Nanobody variants against a bacterial HIT domain-containing protein

Target, a bacterial HIT domain-containing protein: MDCIFCKIIANEIPSTKVFDSERLIVIEDISAQAPTHLLVIPKKHYDSILDCDDDLFMTEAIAAARELSKKYKVDEKGFRLVINTNEEGGQTVFHLHMHIIGGRQLTGQMG

Starting nanobody: QVQLVETGGGLVQPGGSLRLSCAASGFTKPAFLEGWARQVPGKGLEWVSYILLNGKTRYQSSVKGRFTISRDNAKSTVYLQMNSLKPEDTAVYYCARLDSELTSIGRLEWGLYWGQGTQVTVSS

In silico complex, binder last:
């Protein structure tokens, strides 16, 4: 019961919500790694993408990412979508989330 | 032992001002988030204002322009300056602090800490 994203969804911890639907929220990352750094988070708790049995989550997550890329004006210059999975994948919060990262030149190195 | 202690509440007339203080002790790292939530009679708990680790501040729309949050790192104290107070600001105000720690296995453990609360009453 100490999941920070579950607490954010329940409004127990404040966040900057930029998209809110029945299935998911999108918030600004408060430890932003780029000028645009958003987190797409399912309202249902899954530890990682390996546990997500809701095929519609990824469909809605990608649609939200496309809309928000236009709103944040990273659609033309580019952005990156990242889902970290488990320790070697760099996952530190074990509630499934997808990063939207943009607004600066990103490196081509992966990891 | 970690502790958050609020002071500065009280009774004030509409249009008046109060300054709340939240003194933190026992914490060894900077907070991820520090701020204030309030329990308004007849409503649930609602966030009022907070400061992030990078110094960015946020405000609930109903207090923006009237309340100012600030932090004095030397005193480990967070302040809420409340101006132009209205009867609807009457509430118990709680300071809160969110910390994280990265464990040796790479997981973030989160701690949300609350003070005991201080009453603010805005009434003629």
């Amino acid at each position: 019961m100490d999941c920070i994203f579950c607490k954010i969804i329940a409004n127990e911890i404040p966040s900057t919500k930029v998209f809110d639907s029945e299935r998911l929220i999108v918030i600004e990352d408060i430890s932003a790694q780029a000028p645009t750094h958003l987190l797409v988070i399912p309202k249902k708790h899954y530890d990682s993408i390996l546990d997500c049995d809701d095929d519609l989550f990824m469909t809605e997550a990608i649609a939200a990412a496309r809309e928000l890329s236009k709103k944040y004006k990273v659609d033309e210059k580019g952005f990156r979508l990242v889902i970290n999975t488990n320790e070697e994948g760099g996952q530190t919060v074990f509630h499934l989330h997808m990063h939207i990262i943009g607004g600066r030149q990103l490196t081509g190195q992966m990891g | 032992q970690v502790q958050l202690v609020e002071t500065g509440g009280g009774l004030v007339q509409p249009g008046g001002s109060l300054r709340l203080s939240c003194a933190a002790s026992g914490f060894t790292k900077p907070a991820f988030l520090e701020g204030w939530a309030r329990q308004v009679p007849g409503k649930g708990l609602e966030w009022v204002s907070y400061i992030l680790l990078n110094g960015k501040t946020r405000y609930q729309s109903s207090v923006k322009g009237r309340f100012t949050i600030s932090r004095d790192n030397a005193k480990s104290t967070v302040y809420l300056q409340m101006n132009s107070l209205k009867p609807e600001d009457t509430a118990v105000y709680y300071c809160a602090r969110l910390d994280s720690e990265l464990t040796s296995i790479g997981r973030l453990e989160w701690g949300l800490y609350w003070g005991q609360g201080t009453q603010v009453t805005v009434s003629s």

The site consists mostly of loops. The starting nanobody covers target E12 to T16, target I30, the loop carrying target T92 and F94, and target I4 in a helix. Structures and binding effects alike are computed, not measured, and may be mistaken.

Numbering runs sequentially along each chain, not by an antibody scheme, and residues belong to the nanobody unless marked "target". Each mutant is made from, and compared with, the best design so far, called the baseline.

1. L98 in CDR3 rests against target I13. What does L98->Q do? Result: Predicted affinity decreases, and the mutant has no reliable pose. A polar amide is probably a poor partner for the hydrocarbon side chain of isoleucine. L98 stays.

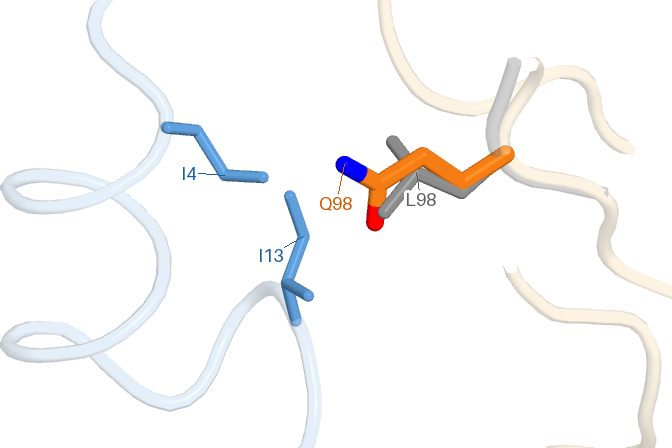
L98->Q laid onto the baseline pose near target I4 and I13, with the old side chain gray, the new one orange and target residues blue. These views use one predicted model apiece and draw its polar contacts as dashes; the text counts only contacts that most of the models share.

2. R58 in CDR2 hydrogen-bonds to target T16, and W110 in CDR3 lies against target I4. How does R58->Y + W110->M fare? Result: The mutant is a poorer predicted binder and is set aside. Its placement is uncertain, and the cost could come from losing the arginine's hydrogen bond, the tryptophan's ring, or both.

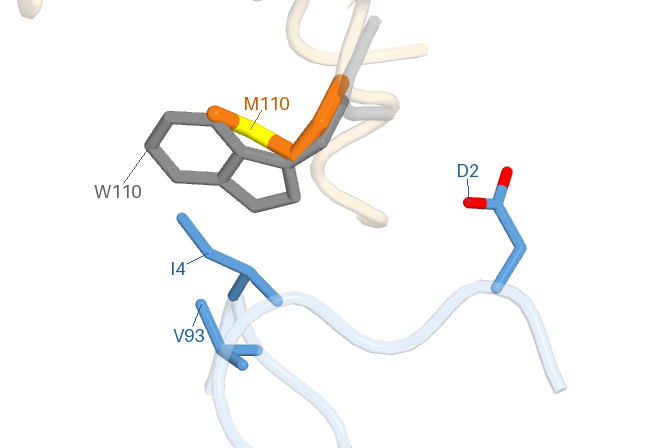
W110->M with target D2, I4 and V93.

3. What if the residue against target I4 changes alone, through W110->Q? Result: The calculation disfavors the swap and settles on no clear pose, so the baseline stands. Glutamine presumably cannot cover this nonpolar spot as an aromatic ring does.

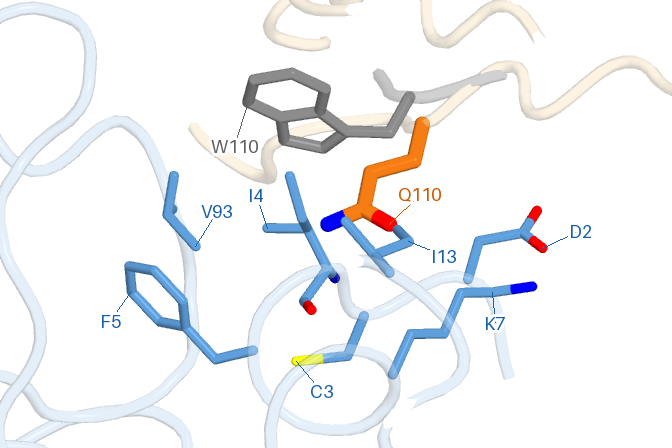
W110->Q laid onto the baseline pose, with target residues including I4, I13 and V93.

4. Y50 in CDR2 sits against target P14. What follows from Y50->L? Result: The swap is predicted to destabilize the complex and is dropped. No dependable structure emerges, but aromatic rings often pair well with proline, and leucine may lack the flat face or reach needed here.

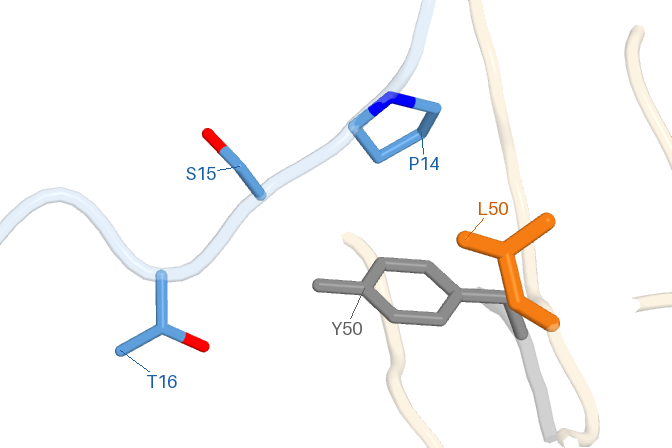
Y50->L with target P14, S15 and T16.

5. G106 in CDR3 only grazes target Q91 and T92. What is the effect of G106->D? Result: Predicted affinity falls, with the pose unresolved, and glycine stays. The sparse contacts do not explain this, though the loop may need glycine's small size or backbone freedom.

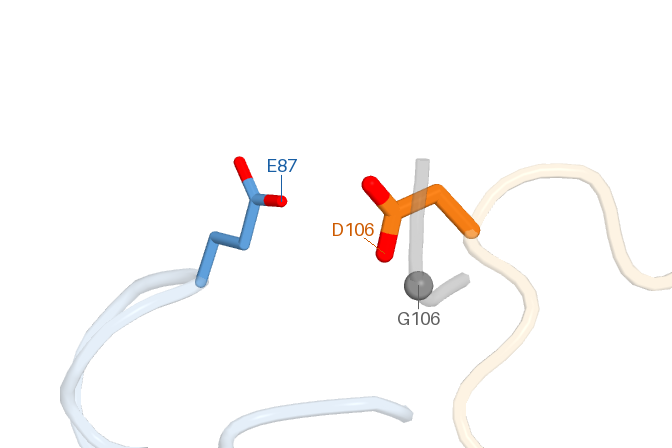
G106->D with target E87.

6. L108 in CDR3 lies against target T92, their backbones joined by a hydrogen bond, while W110 covers target I4. How does L108->Q + W110->F compare? Result: This mutant is a better predicted binder and becomes the baseline. Q108 keeps the backbone bond, adds a hydrogen bond to target T92 and contacts target V93 as well. F110 touches target M1, I4 and V93. Elsewhere, L98 gains contact with target I4, and L112 with target I13. The amide plausibly suits threonine, and the smaller ring may nest better among nonpolar neighbors, but neither swap can be credited separately.

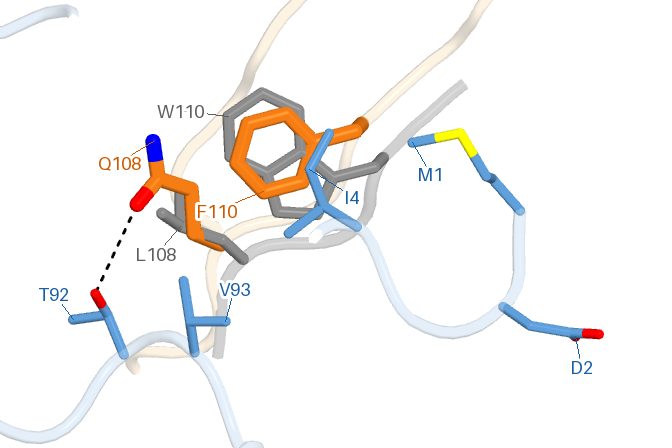
L108->Q + W110->F with target M1, D2, I4, T92 and V93.

7. In this baseline, Y50 touches target P14 and hydrogen-bonds to the backbone of target S15, while L98 contacts target I4 and I13. What comes of Y50->K + L98->I? Result: Predicted affinity decreases sharply, and neither swap is kept. With no trustworthy pose, the likelier cause is a flexible, charged chain replacing the ring, although isoleucine's different branching may contribute.

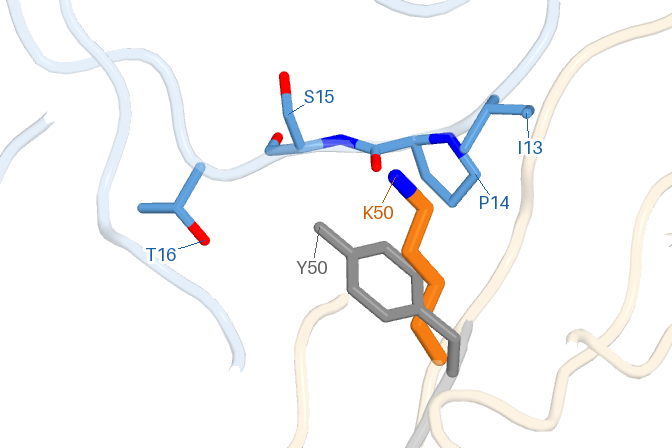
Y50->K laid onto the baseline pose, with target I13, P14, S15 and T16.

8. Y50 engages target P14 and S15, and R58 now pairs its hydrogen bond to target T16 with a salt bridge to target E28. What happens with Y50->V + R58->H? Result: The pair is strongly disfavored by the calculation and discarded. The mutant cannot be placed with confidence. Both side chains are shorter and histidine is mostly uncharged, so the polar links are probably lost.

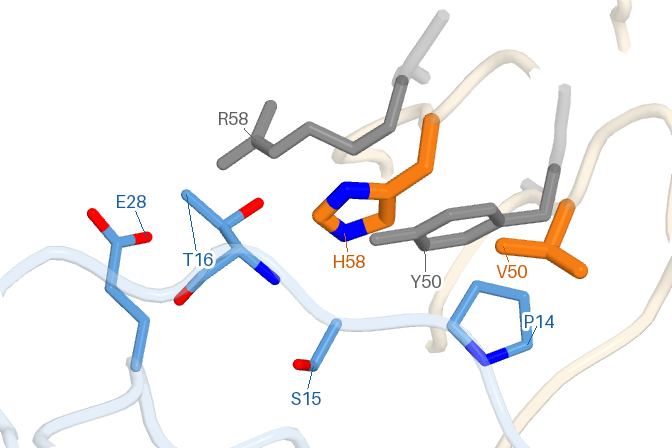
Y50->V + R58->H with target P14, S15, T16 and E28.

9. Y50->F removes only the hydroxyl from the residue that touches target P14 and bonds to target S15. How does it fare? Result: It is a poorer predicted binder, so tyrosine remains. F50 lies against target P14 and S15 without the hydrogen bond, and L112 loses contact with target I13. This suggests that the hydroxyl matters in addition to the ring.

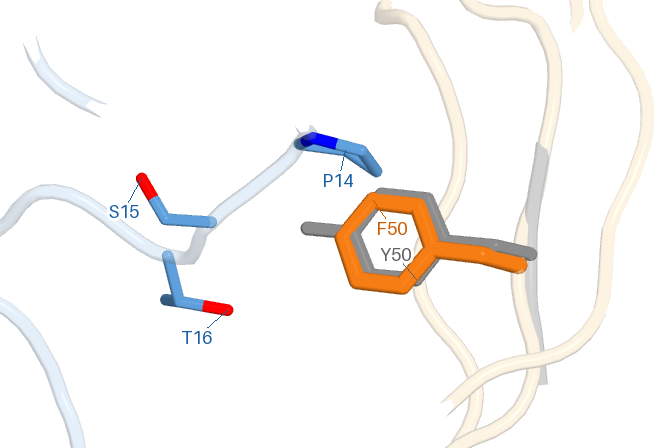
Y50->F with target P14, S15 and T16.

10. L33 in CDR1 also contacts target P14. What does L33->F change? Result: Predicted affinity is about the same, and leucine is retained. F33 reaches both target I13 and P14, but framework W47 loses its hydrogen bond to the backbone of target E12, and L112 parts from target I13. The gain and the losses may cancel.

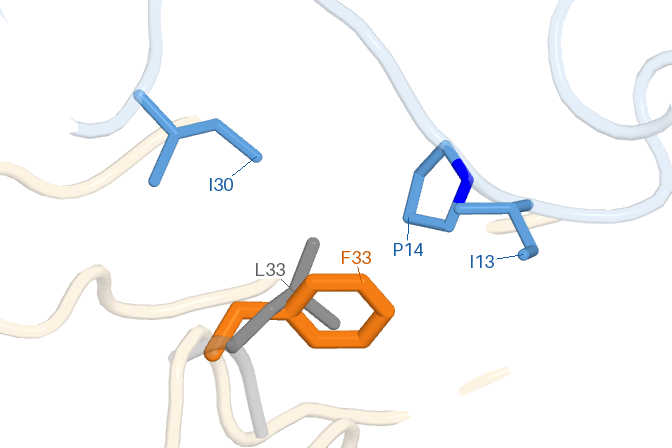
L33->F with target I13, P14 and I30.

11. G106 lies at the fringe of target Q91 and T92. What is the outcome of G106->L? Result: The swap is predicted to destabilize the complex greatly and is not kept. No firm pose is found. Since aspartate is also disfavored, added bulk or lost flexibility seems a better explanation than charge.

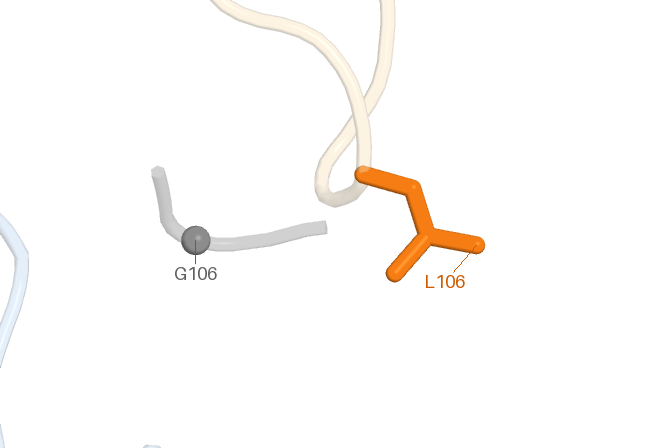
G106->L laid onto the baseline pose, with no target residue close enough to draw.

12. R107 in CDR3 leans on target F94. How does the complex respond to R107->F? Result: The mutant is a far poorer predicted binder, with an uncertain binding mode, and arginine stays. Its positive charge may interact favorably with the target's aromatic ring, or its long chain may provide a fit that a second ring cannot.

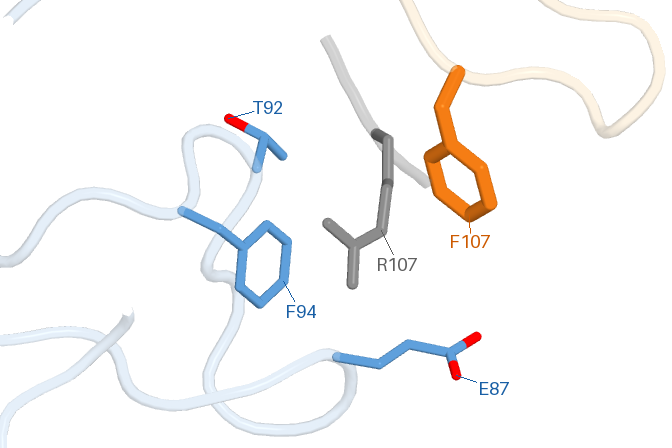
R107->F laid onto the baseline pose, with target E87, T92 and F94.

13. G106->I puts a beta-branched residue where glycine brushes target Q91 and T92. What follows? Result: Predicted affinity drops steeply, the pose is again unsettled, and the baseline holds. Aspartate, leucine and isoleucine all fare badly, which suggests that the loop needs a shape most accessible to glycine.

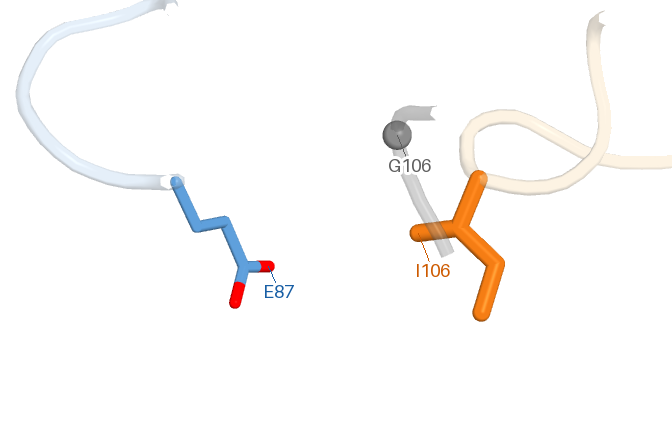
G106->I laid onto the baseline pose, with target E87.

14. Y50 contacts target P14 and S15, and L112 in CDR3 touches target I13. What does Y50->S + L112->W do? Result: The calculation heavily disfavors the pair, which yields no credible pose and is dropped. Serine's hydroxyl probably cannot reach as far as tyrosine's, and tryptophan may crowd its neighbors, but the two effects cannot be separated.

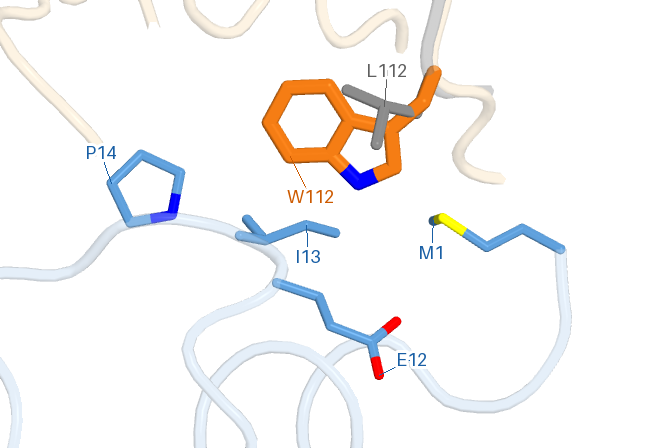
L112->W laid onto the baseline pose, with target M1, E12, I13 and P14.

15. F32 in CDR1 rests on target I30. What is the effect of F32->L? Result: Predicted affinity increases, and the swap joins the baseline. L32 touches the same target I30, so the contacts alone do not explain the gain. A smaller aliphatic side chain may simply fit the isoleucine more comfortably.

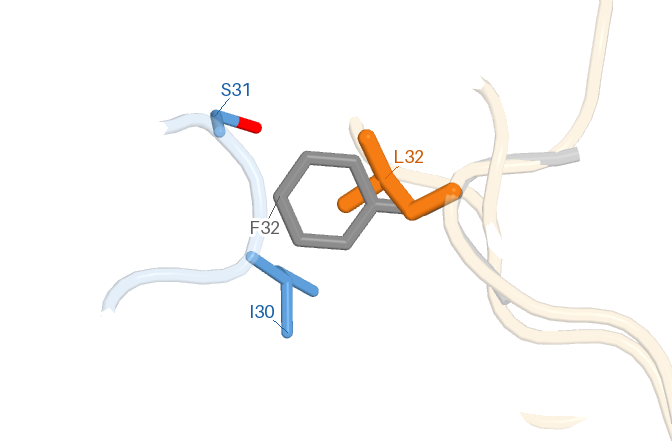
F32->L with target I30 and S31.

16. L98 now contacts target I13, while I105 in CDR3 skims target E87. How does L98->M + I105->N compare? Result: Predicted binding is essentially unchanged, and neither swap is adopted. M98 touches target I4 and I13, and N105 remains at the edge of target E87. Position 98 appears to tolerate another flexible nonpolar residue, unless the two swaps offset each other.

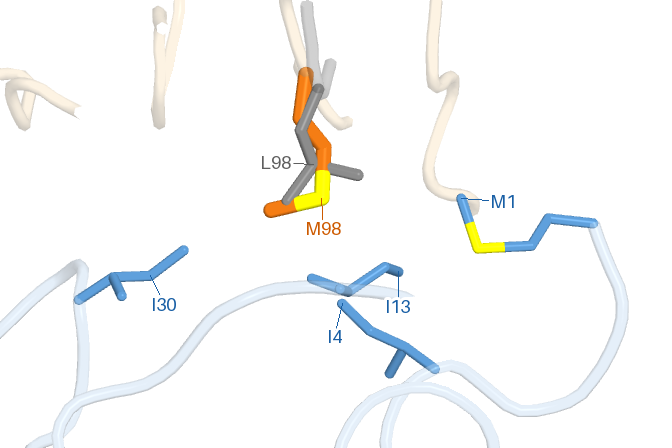
L98->M with target M1, I4, I13 and I30.

17. G111 in CDR3 makes only glancing contact with target M1. What happens with G111->S? Result: The swap is predicted to stabilize the complex and is carried forward. S111 itself still hardly meets target M1. However, F110 gains a backbone-to-backbone hydrogen bond with that residue, and Y50 bonds to the backbone of target T16, while W47 loses its bond to target E12. Serine probably acts indirectly, by adjusting the loop and how the nanobody sits.

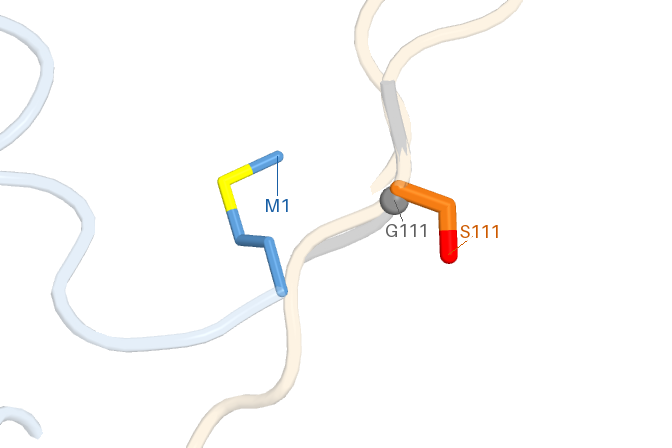
G111->S with target M1.

18. Neither K29 in CDR1 nor I105 has a consistent target contact in this baseline. What comes of K29->G + I105->S? Result: The calculation rates the mutant about level with the baseline, which stays. Neither new residue engages the target steadily, which likely explains the indifference, although W47 loses contact with target I13.

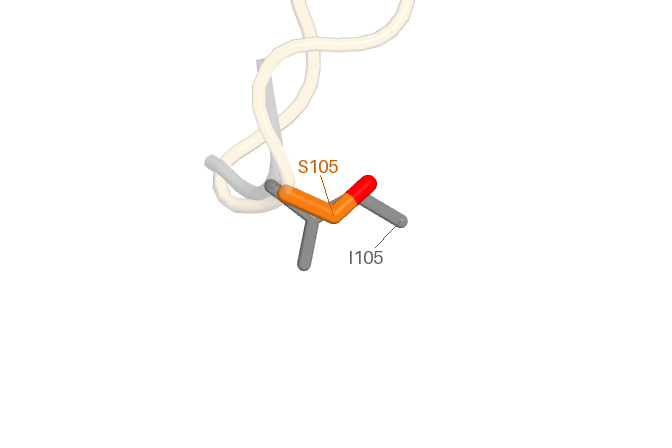
I105->S, with no target residue near enough to draw.

The best design of the series carries F32->L + L108->Q + W110->F + G111->S. It is a far better predicted binder than the start, and its interface is modelled with confidence.

Final nanobody: QVQLVETGGGLVQPGGSLRLSCAASGFTKPALLEGWARQVPGKGLEWVSYILLNGKTRYQSSVKGRFTISRDNAKSTVYLQMNSLKPEDTAVYYCARLDSELTSIGRQEFSLYWGQGTQVTVSS

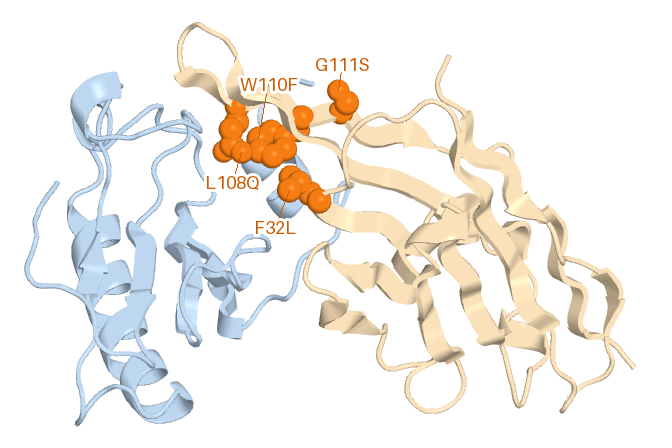
The whole final complex, with the target pale blue, the nanobody pale orange and side chains that differ from the start as orange spheres.

For this target, the predictions favor nonpolar packing flanked by well-placed polar links. Tyrosine is preferred at 50, where it lies against target P14 and S15 and, in the final model, hydrogen-bonds to target T16. L33 and W47 also cover target P14. R58 bonds to target T16 and joins K56 in salt bridges to target E28, suggesting a need for long, positive side chains there, though neither is tested alone. Against target I30, leucine is favored over phenylalanine at 32, alongside L52.

In CDR3, the predictions favor a nonpolar residue at 98 for target I4 and I13, and arginine at 107 for target F94. Glutamine at 108 and phenylalanine at 110 are favored as a pair, spanning target T92, V93, M1 and I4. Glycine at 106 and serine at 111 are preferred despite little direct contact, probably for loop shape. The changes to avoid, by these calculations, are replacing Y50 or G106, putting glutamine at 98 or 110, and trading R107 for phenylalanine.